# Side-chain swaps in a minibinder against a thioredoxin domain protein

The target is a thioredoxin domain protein from Pirellulaceae.

Target sequence: MLAADSAAAKPNERGRTAANTTEDDSDPAEPATDSAATDSAATDKSADVKWFTDYKRALKKAKQLKRPLLIEFAATWCVPCRIMEKKVWTDDAVQNALKKDVVPLRIDMDAKHAPPLIEKFKVEFVPTILIINDEEEELIREGFVNAEDFLKMVRKSSKKSSETLP

Starting binder sequence: QPSRREFNELMRELQRLNMEIRRENRDEDALREFLPSFDRVIDRAEDDEEWIRLLRRIIETMRRRLERLRR

Here is the predicted structure of the unmutated complex.
């Protein structure tokens, strides 16, 4: 009998790591390994950028990174915002720009903290996409933009931002 | 491309209608009824021609809803 025969019948147990690592695209890290390594793999699958929701924190981060602050004003009742979520914010080049070229902040127009920002930036409709420099000066503003025009908008803001830096 | 220009024009009209319905319905119920009914269809559209057809149907639905709110 060699126990090897019964051990060979269980090769699936040794291959189980493949079943655990790749297919759960929204897996929250509830196992014992909610550590940084698991978080890295999970954030790679959810590779979508995490938007700031607090203006002061986002502005502070923009100053630290020397990047413009991008603000999307949106609302849960906004049909074009939903389409933008599906067609623009999921685009790979847009995601890369959000991670590398700006600090992304999303403001829900109905949130408790939105009114001072709505008034400060004179937001009249949703979606409104606004890019400001770290001195809170408006560089560019648009309503709905598709992915290509969003990327053009970001590139234009980078040129304007370098013009305003001392 | 013509379809890309048409998509952008339809999205601007959609934004206008969305804001007009919001103005006519302060409780936002009309718009909130749209989003769940559209999510499945929005997820399904894949190419520009499908998106243009989808946008036209959404716009028509929103125009009818706006007309009802104004009565």
């Amino acid at each position: 009998m060699l126990a090897a025969d019964s051990a060979a019948a269980k090769p699936n147990e040794r291959g189980r790591t493949a079943a655990n690592t790749t297919e759960d695209d929204s897996d929250p890290a509830e196992p014992a390994t909610d550590s940084a390594a698991t978080d890295s793999a999970a954030t790679d699958k959810s590779a979508d950028v995490k938007w700031f929701t607090d203006y002061k924190r986002a502005l502070k981060k923009a100053k630290q990174l020397k990047r413009p602050l991008l603000i999307e004003f949106a609302a849960t009742w906004c049909v074009p915002c939903r389409i933008m979520e599906k067609k623009v914010w999921t685009d790979d080049a847009v995601q890369n720009a959000l991670k590398k070229d700006v600090v992304p902040l999303r403001i829900d127009m109905d949130a408790k903290h939105a009114p001072p920002l709505i008034e400060k930036f004179k937001v009249e409709f949703v979606p409104t996409i606004l890019i400001i420099n770290d001195e809170e000066e408006e560089l560019i503003r648009e309503g709905f933009v598709n992915a290509e025009d969003f990327l053009k908008m970001v590139r234009k803001s980078s040129k304007k931002s370098s013009e305003t830096l001392p | 491309q013509p379809s890309r220009r048409e998509f952008n024009e339809l999205m601007r009209e959609l934004q206008r209608l969305n804001m007009e319905i919001r103005r006519e319905n302060r409780d936002e119920d009309a718009l909130r009824e749209f989003l769940p009914s559209f999510d499945r269809v929005i997820d399904r559209a894949e190419d520009d021609e499908e998106w243009i057809r989808l946008l036209r149907r959404i716009i028509e639905t929103m125009r009818r809803r706006l007309e009802r709110l104004r009565r």

All structures and binding effects described here are computed predictions, and none comes from an experiment.

## Step 1: D39→N

The binder's D39, in helix 2, forms a salt bridge with target R82. With asparagine there, predicted binding is about the same, and the starting design stays. N39 hydrogen-bonds to the same arginine, which suggests that a neutral polar partner can stand in for the charged one.

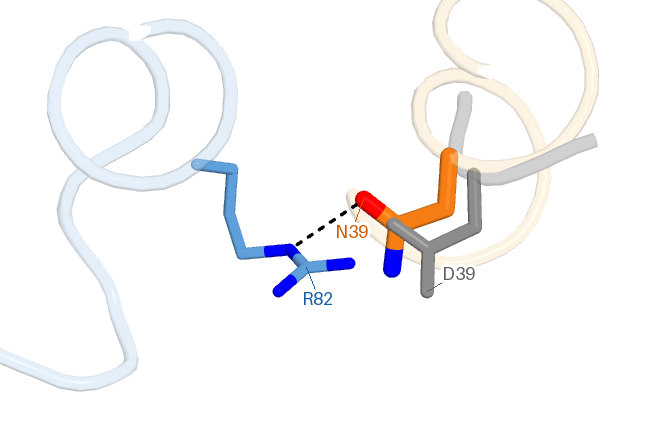
D39→N beside target R82, with the old side chain in gray, the new one in orange and the target in blue. Dashes in these pictures mark polar contacts in a single prediction; a bond that most other predictions lack is treated as absent in the text.

## Step 2: E28→R

In helix 2, binder E28 rests against target W77 and lies near the like-charged target D110. Reversing its charge is predicted to impair binding, so E28 stays. R28 makes a salt bridge with D110 but gives up the tryptophan contact. An exposed ion pair may be worth less here than the packing it replaces.

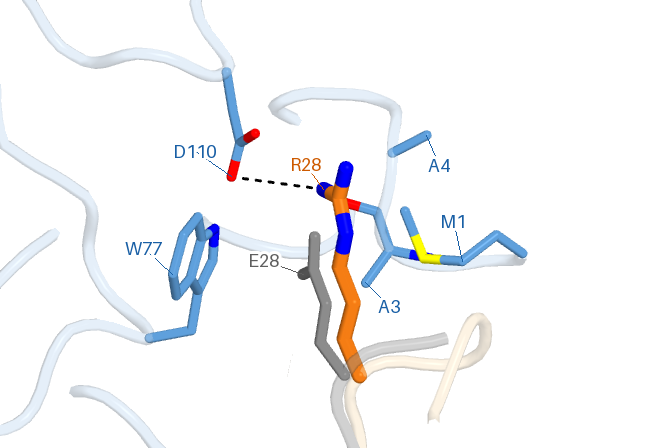
E28→R with target W77 and D110, the old binder overlaid on the new pose.

## Step 3: P36→R

Binder P36 sits within helix 2 and has no lasting contact with the target. Computed binding goes up with arginine, making this the best design so far.

R36 lies near target R82, a like-charge pairing that hardly explains the gain. Elsewhere, binder N18 gains a hydrogen bond to the backbone of target W77, binder I42 moves from target K86 to I83, and binder E28 leaves target W77 and D110. Proline lacks the backbone NH that a helix uses for hydrogen bonding, so removing it may let helix 2 settle better.

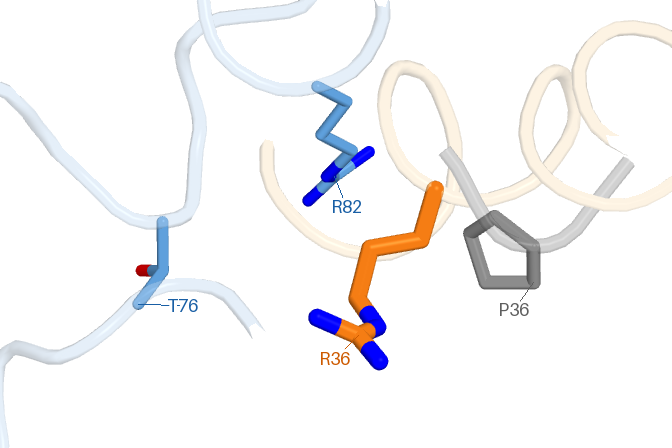
P36→R with target T76 and R82.

## Step 4: W51→Q

From helix 3, binder W51 lies against target I83, K86 and K87. The glutamine variant is a poorer predicted binder and is dropped. Q51 only grazes K87, and new salt bridges elsewhere do not make up the difference. The broad indole ring probably covers the isoleucine and the lysines' carbon chains in a way a small amide cannot.

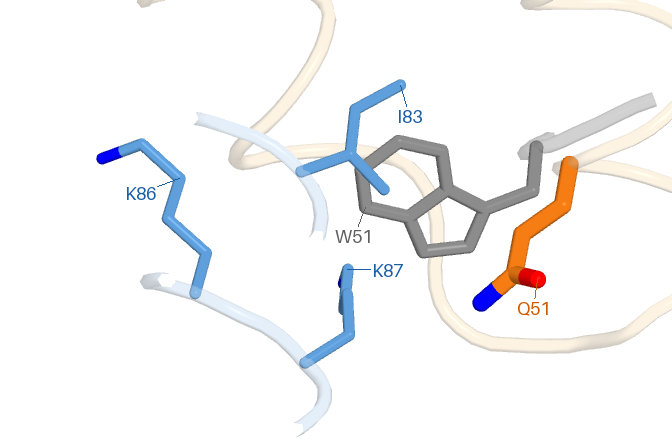
W51→Q facing target I83, K86 and K87.

## Step 5: M11→R

Binder M11, in helix 1, nestles among target P80, I83 and F144. Predicted binding is weaker with arginine, and methionine is retained. The pose shifts as R11 forms a salt bridge with target E142 and a hydrogen bond to the F144 backbone. It still touches F144 but leaves P80 and I83, so the likely cost is lost cover over a nonpolar patch.

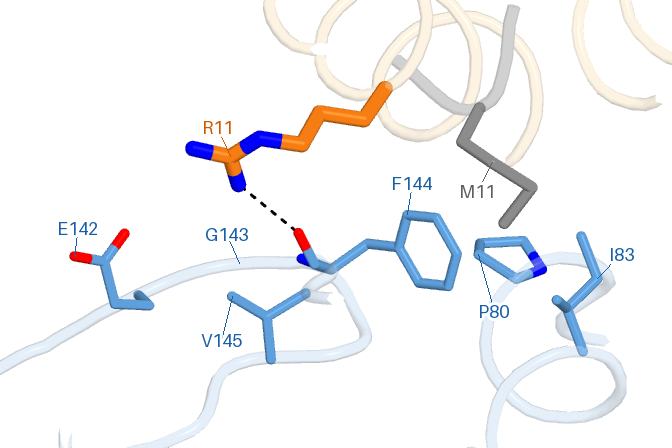
M11→R among target P80, I83, E142 and F144.

## Step 6: L31→F

In the best design so far, L31 of helix 2 makes no consistent target contact. The phenylalanine variant is expected to be a stronger binder, and the swap is carried forward with R36. F31 reaches target W77, probably because its larger, flat ring offers the indole a surface that leucine does not.

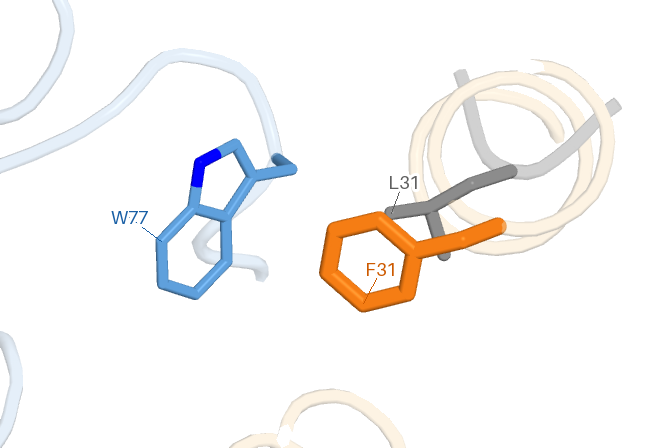
L31→F next to target W77.

## Step 7: P2→A

Binder P2, at the start of helix 1, does not engage the target. Alanine leaves computed binding essentially unchanged and is not adopted. A2 makes no lasting contact either. Proline is generally well tolerated at the start of a helix, so there may be no strain to relieve.

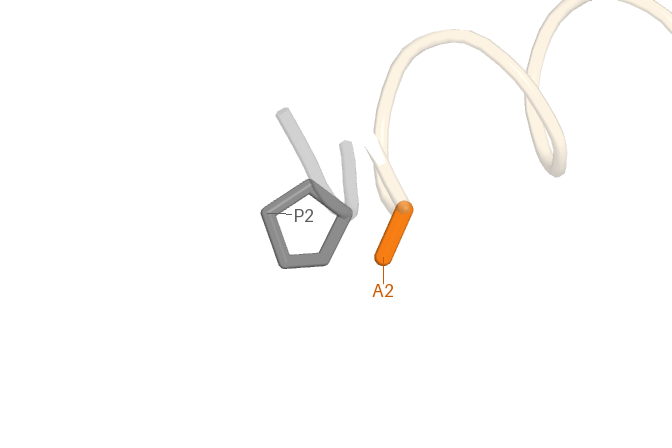
P2→A, with no target residue near enough to draw.

## Step 8: M11→F/I42→V/R44→Y

Binder M11 in helix 1 contacts target P80, I83 and F144. In helix 2, binder I42 leans on target R82 and I83, while binder R44 only brushes target K86. Together the swaps are predicted to impair binding severely, and none is kept.

F11 retains methionine's partners, V42 touches target I83 and K86, and Y44 has no stable partner. Further along helix 1, binder Q15 loses its packing with target P127, and binder M19 with target F125. A rigid ring at position 11 might disturb how that helix sits, but the loss cannot be assigned to one swap.

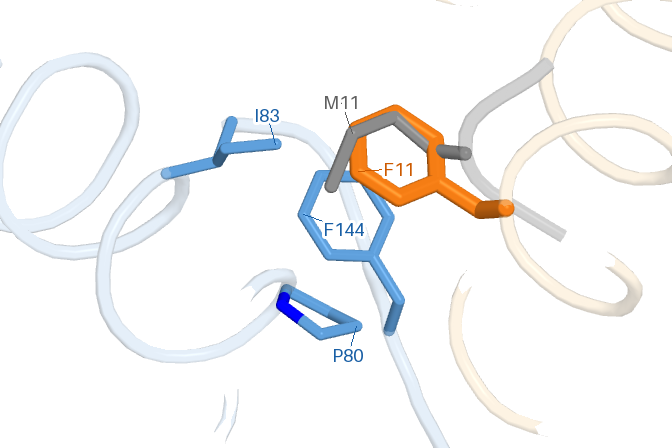
M11→F against target P80, I83 and F144.

## Step 9: N8→T/Q15→E/M19→N

These positions all lie in helix 1. Binder N8 hydrogen-bonds to target N146; binder Q15 touches target F125 and P127 and bonds to the F144 backbone; binder M19 lies against target W77 and F125. Predicted binding is stronger, and all three swaps join the best design so far.

T8 keeps the bond to N146. E15 keeps the backbone bond and now fits against target P80, P127, G143 and F144, while N19 touches F125 and adds a hydrogen bond to the backbone of target V126. Binder R32 and R36 also reach target W77, and binder D48 pairs with target K87. A closer polar match to the target's loop backbone is a plausible reason, though the swaps' separate shares are unknown.

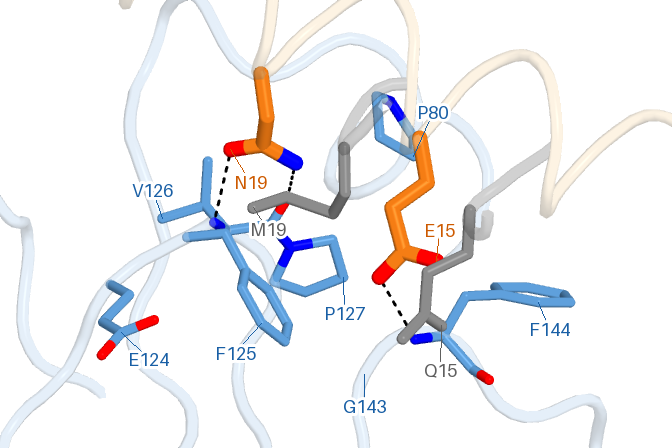
Q15→E and M19→N with target P80, F125, V126, P127, G143 and F144.

## Step 10: D43→Q

Binder D43, late in helix 2, has a salt bridge with target R82 and a backbone hydrogen bond to target K86. Computed binding holds level with glutamine, so D43 remains. Q43 loses the salt bridge but preserves the backbone bond, suggesting that this charge is dispensable.

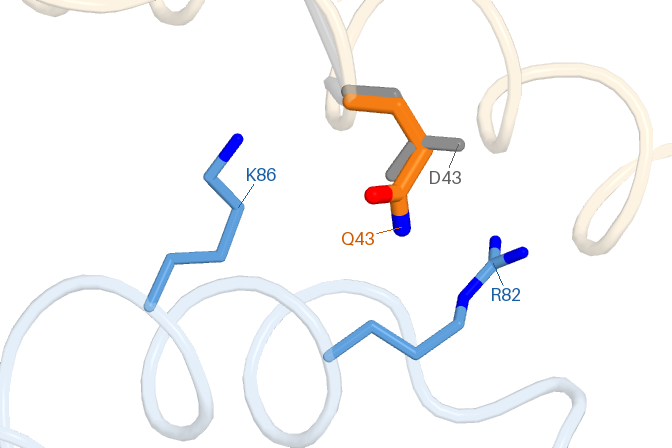
D43→Q near target R82 and K86.

## Step 11: R44→Q

At the end of helix 2, binder R44 makes only glancing contact with target K86. The swap has no clear effect on predicted binding and is set aside. Q44 has no regular contact with the target, consistent with a position that contributes little to the interface.

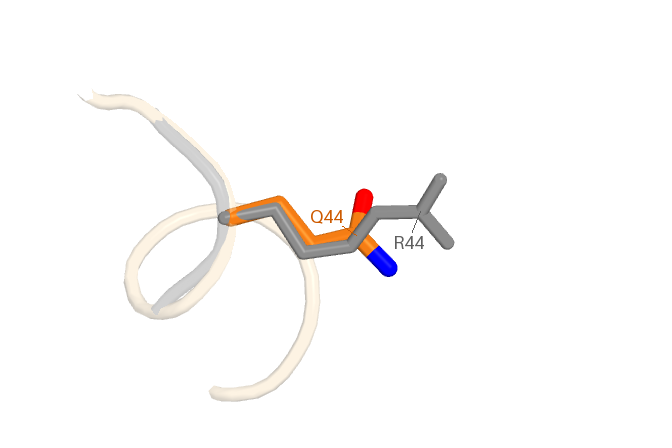
R44→Q, with no target residue within drawing range.

## Step 12: E15→M/N18→H/R32→A

In helix 1, binder E15 bonds to the backbone of target F144 amid close packing, and binder N18 bonds to the backbone of target V79 and touches P80. In helix 2, binder R32 lies on target W77 and pairs with D110. This variant is expected to be a much weaker binder and is discarded.

M15 and H18 both pack broadly against the target, but neither makes its predecessor's backbone hydrogen bond, and A32 falls out of contact. Added packing apparently cannot replace what is lost, although any of the swaps could dominate.

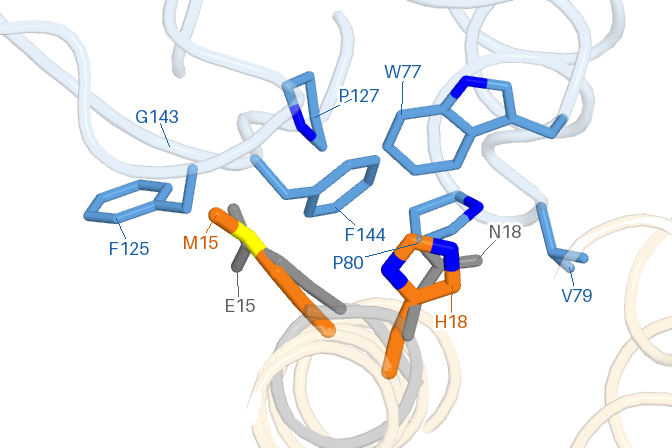
E15→M and N18→H with target W77, V79, P80, F125, P127 and F144.

## Step 13: E15→R

Binder E15 sits against target P80, P127, G143 and F144, hydrogen-bonded to the backbone of the last. Computed binding goes down with arginine, so glutamate stays. R15 contacts target F125, P127 and G143 and bonds to the P127 backbone instead. Arginine's side chain donates hydrogen bonds, whereas glutamate and glutamine can accept them, so this site may prefer an acceptor of their length.

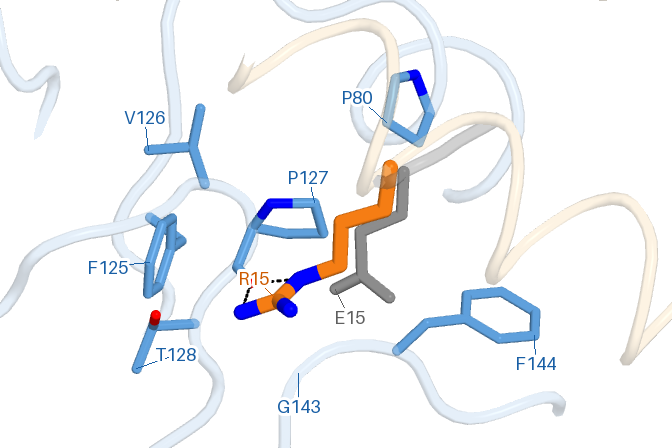
E15→R amid target P80, F125, P127, G143 and F144.

## Step 14: E15→Y/A45→E/M62→I

Binder E15 ties helix 1 to the backbone of target F144. Binder A45, in the loop after helix 2, skims target K86, and binder M62 in helix 3 touches target V79. The combination is a far poorer predicted binder and is not carried forward.

Y15 lies against target P80, F125, V126 and P127 without the F144 bond. E45 makes a backbone hydrogen bond to target K87, I62 loses V79, and binder R36 leaves target T76 and W77. The missing F144 bond is again a suspect, but the other changes may add to the damage.

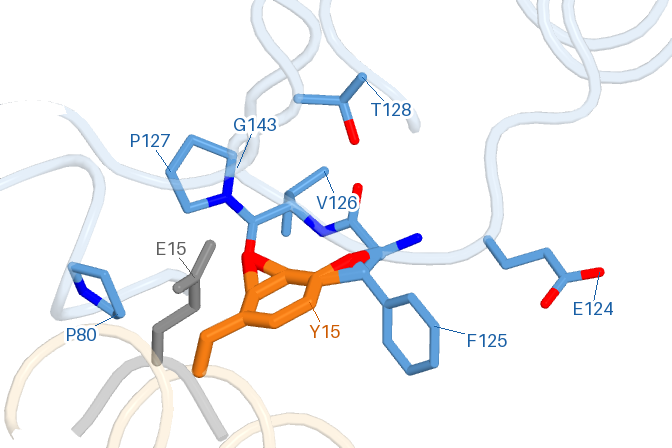
E15→Y with target P80, F125, V126 and P127.

## Step 15: A45→E

Here the binder's loop residue A45, in marginal contact with target K86, changes alone. Predicted binding is much as before, and alanine stays. E45 makes a backbone hydrogen bond to K86, and binder E46 gains a salt bridge with that lysine, to no evident benefit. The large loss in step 14 therefore more likely involves Y15, I62 or both.

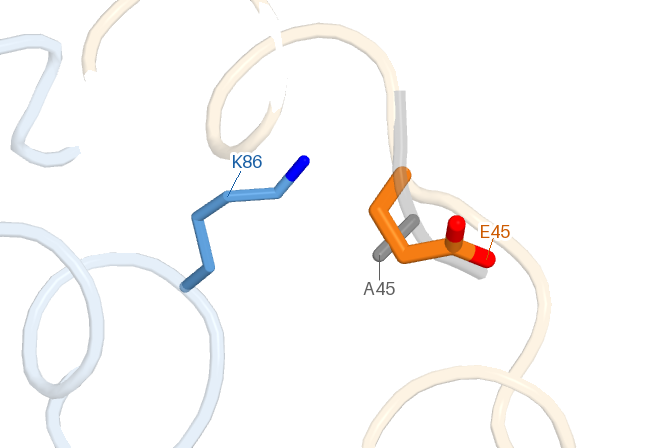
A45→E beside target K86.

## Step 16: R36→I

Binder R36 in helix 2 now rests on target T76 and W77. The isoleucine variant is a comparable predicted binder, so arginine remains. I36 touches the same residues, and binder F38 gains contact with target V79. That such different side chains serve equally supports the idea that step 3 gains mainly from removing proline.

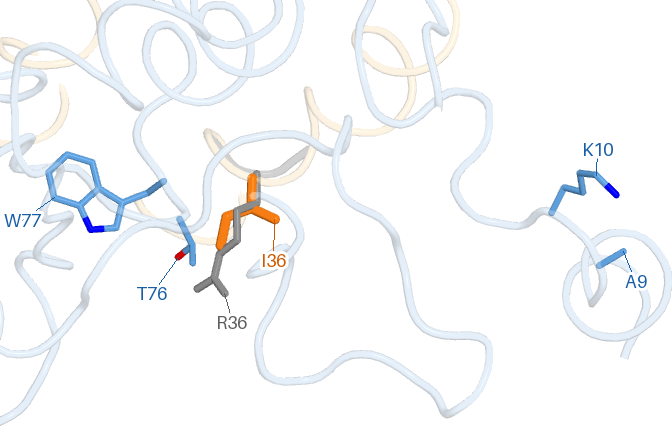
R36→I with target T76 and W77.

## Step 17: R4→H

Early in helix 1, binder R4 forms a salt bridge with target E148. Computed binding hardly moves with histidine, and the swap is not kept. H4 loses the bridge and only just reaches target N146. This peripheral ion pair probably adds little because water competes for both charges.

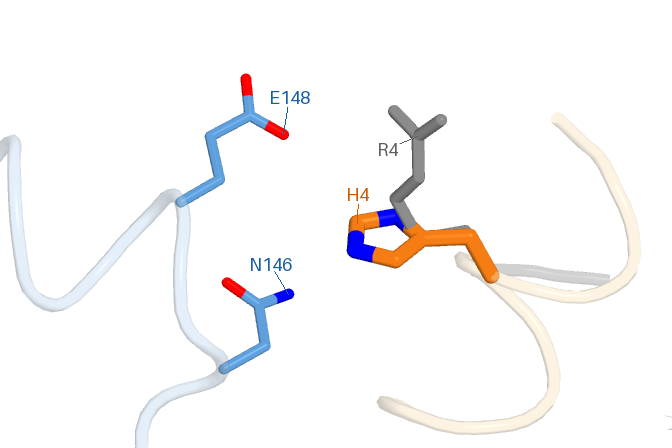
R4→H near target N146 and E148.

## The final design and what the target wants

The best design overall comes from step 9 and carries N8→T/Q15→E/M19→N/L31→F/P36→R. Its predicted binding is far stronger than the starting design's, and its interface is modelled with confidence.

Final binder sequence: QPSRREFTELMRELERLNNEIRRENRDEDAFREFLRSFDRVIDRAEDDEEWIRLLRRIIETMRRRLERLRR

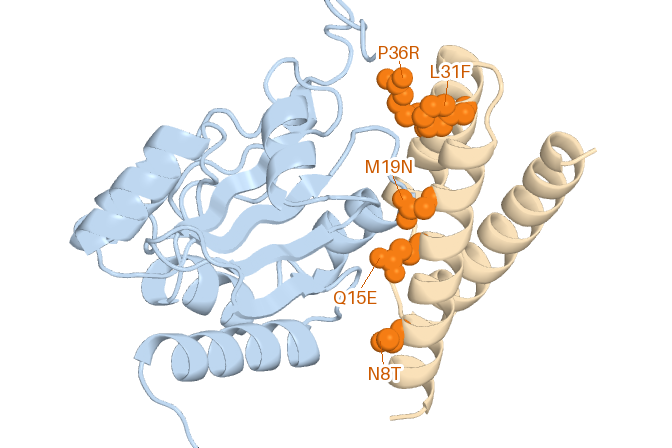
The final complex, with the target in pale blue, the binder in pale orange and side chains that differ from the start as orange spheres.

The predictions favor a helix 1 that combines nonpolar packing with hydrogen bonds to the target's backbone. Binder position 11 suits a flexible, nonpolar methionine over target P80, I83 and F144. Position 15 suits glutamate, or possibly glutamine, bonded to the F144 backbone. Asparagines at 18 and 19 reach the backbone of target V79 and V126, although neither position is tested alone.

On the other helices, the predictions favor aromatic rings: binder F31 against target W77, and binder W51 across target I83, K86 and K87. Position 36 does equally well with arginine or isoleucine. The binder's charges at 4, 39, 43 and 44 can each be removed with little predicted effect.

The changes to avoid are proline at 36, arginine at 11, 15 or 28, and a small polar residue in place of W51. More broadly, the predictions disfavor trading nonpolar packing for a salt bridge, and every variant that loses the bond from position 15 to the target's F144 backbone is a poorer predicted binder.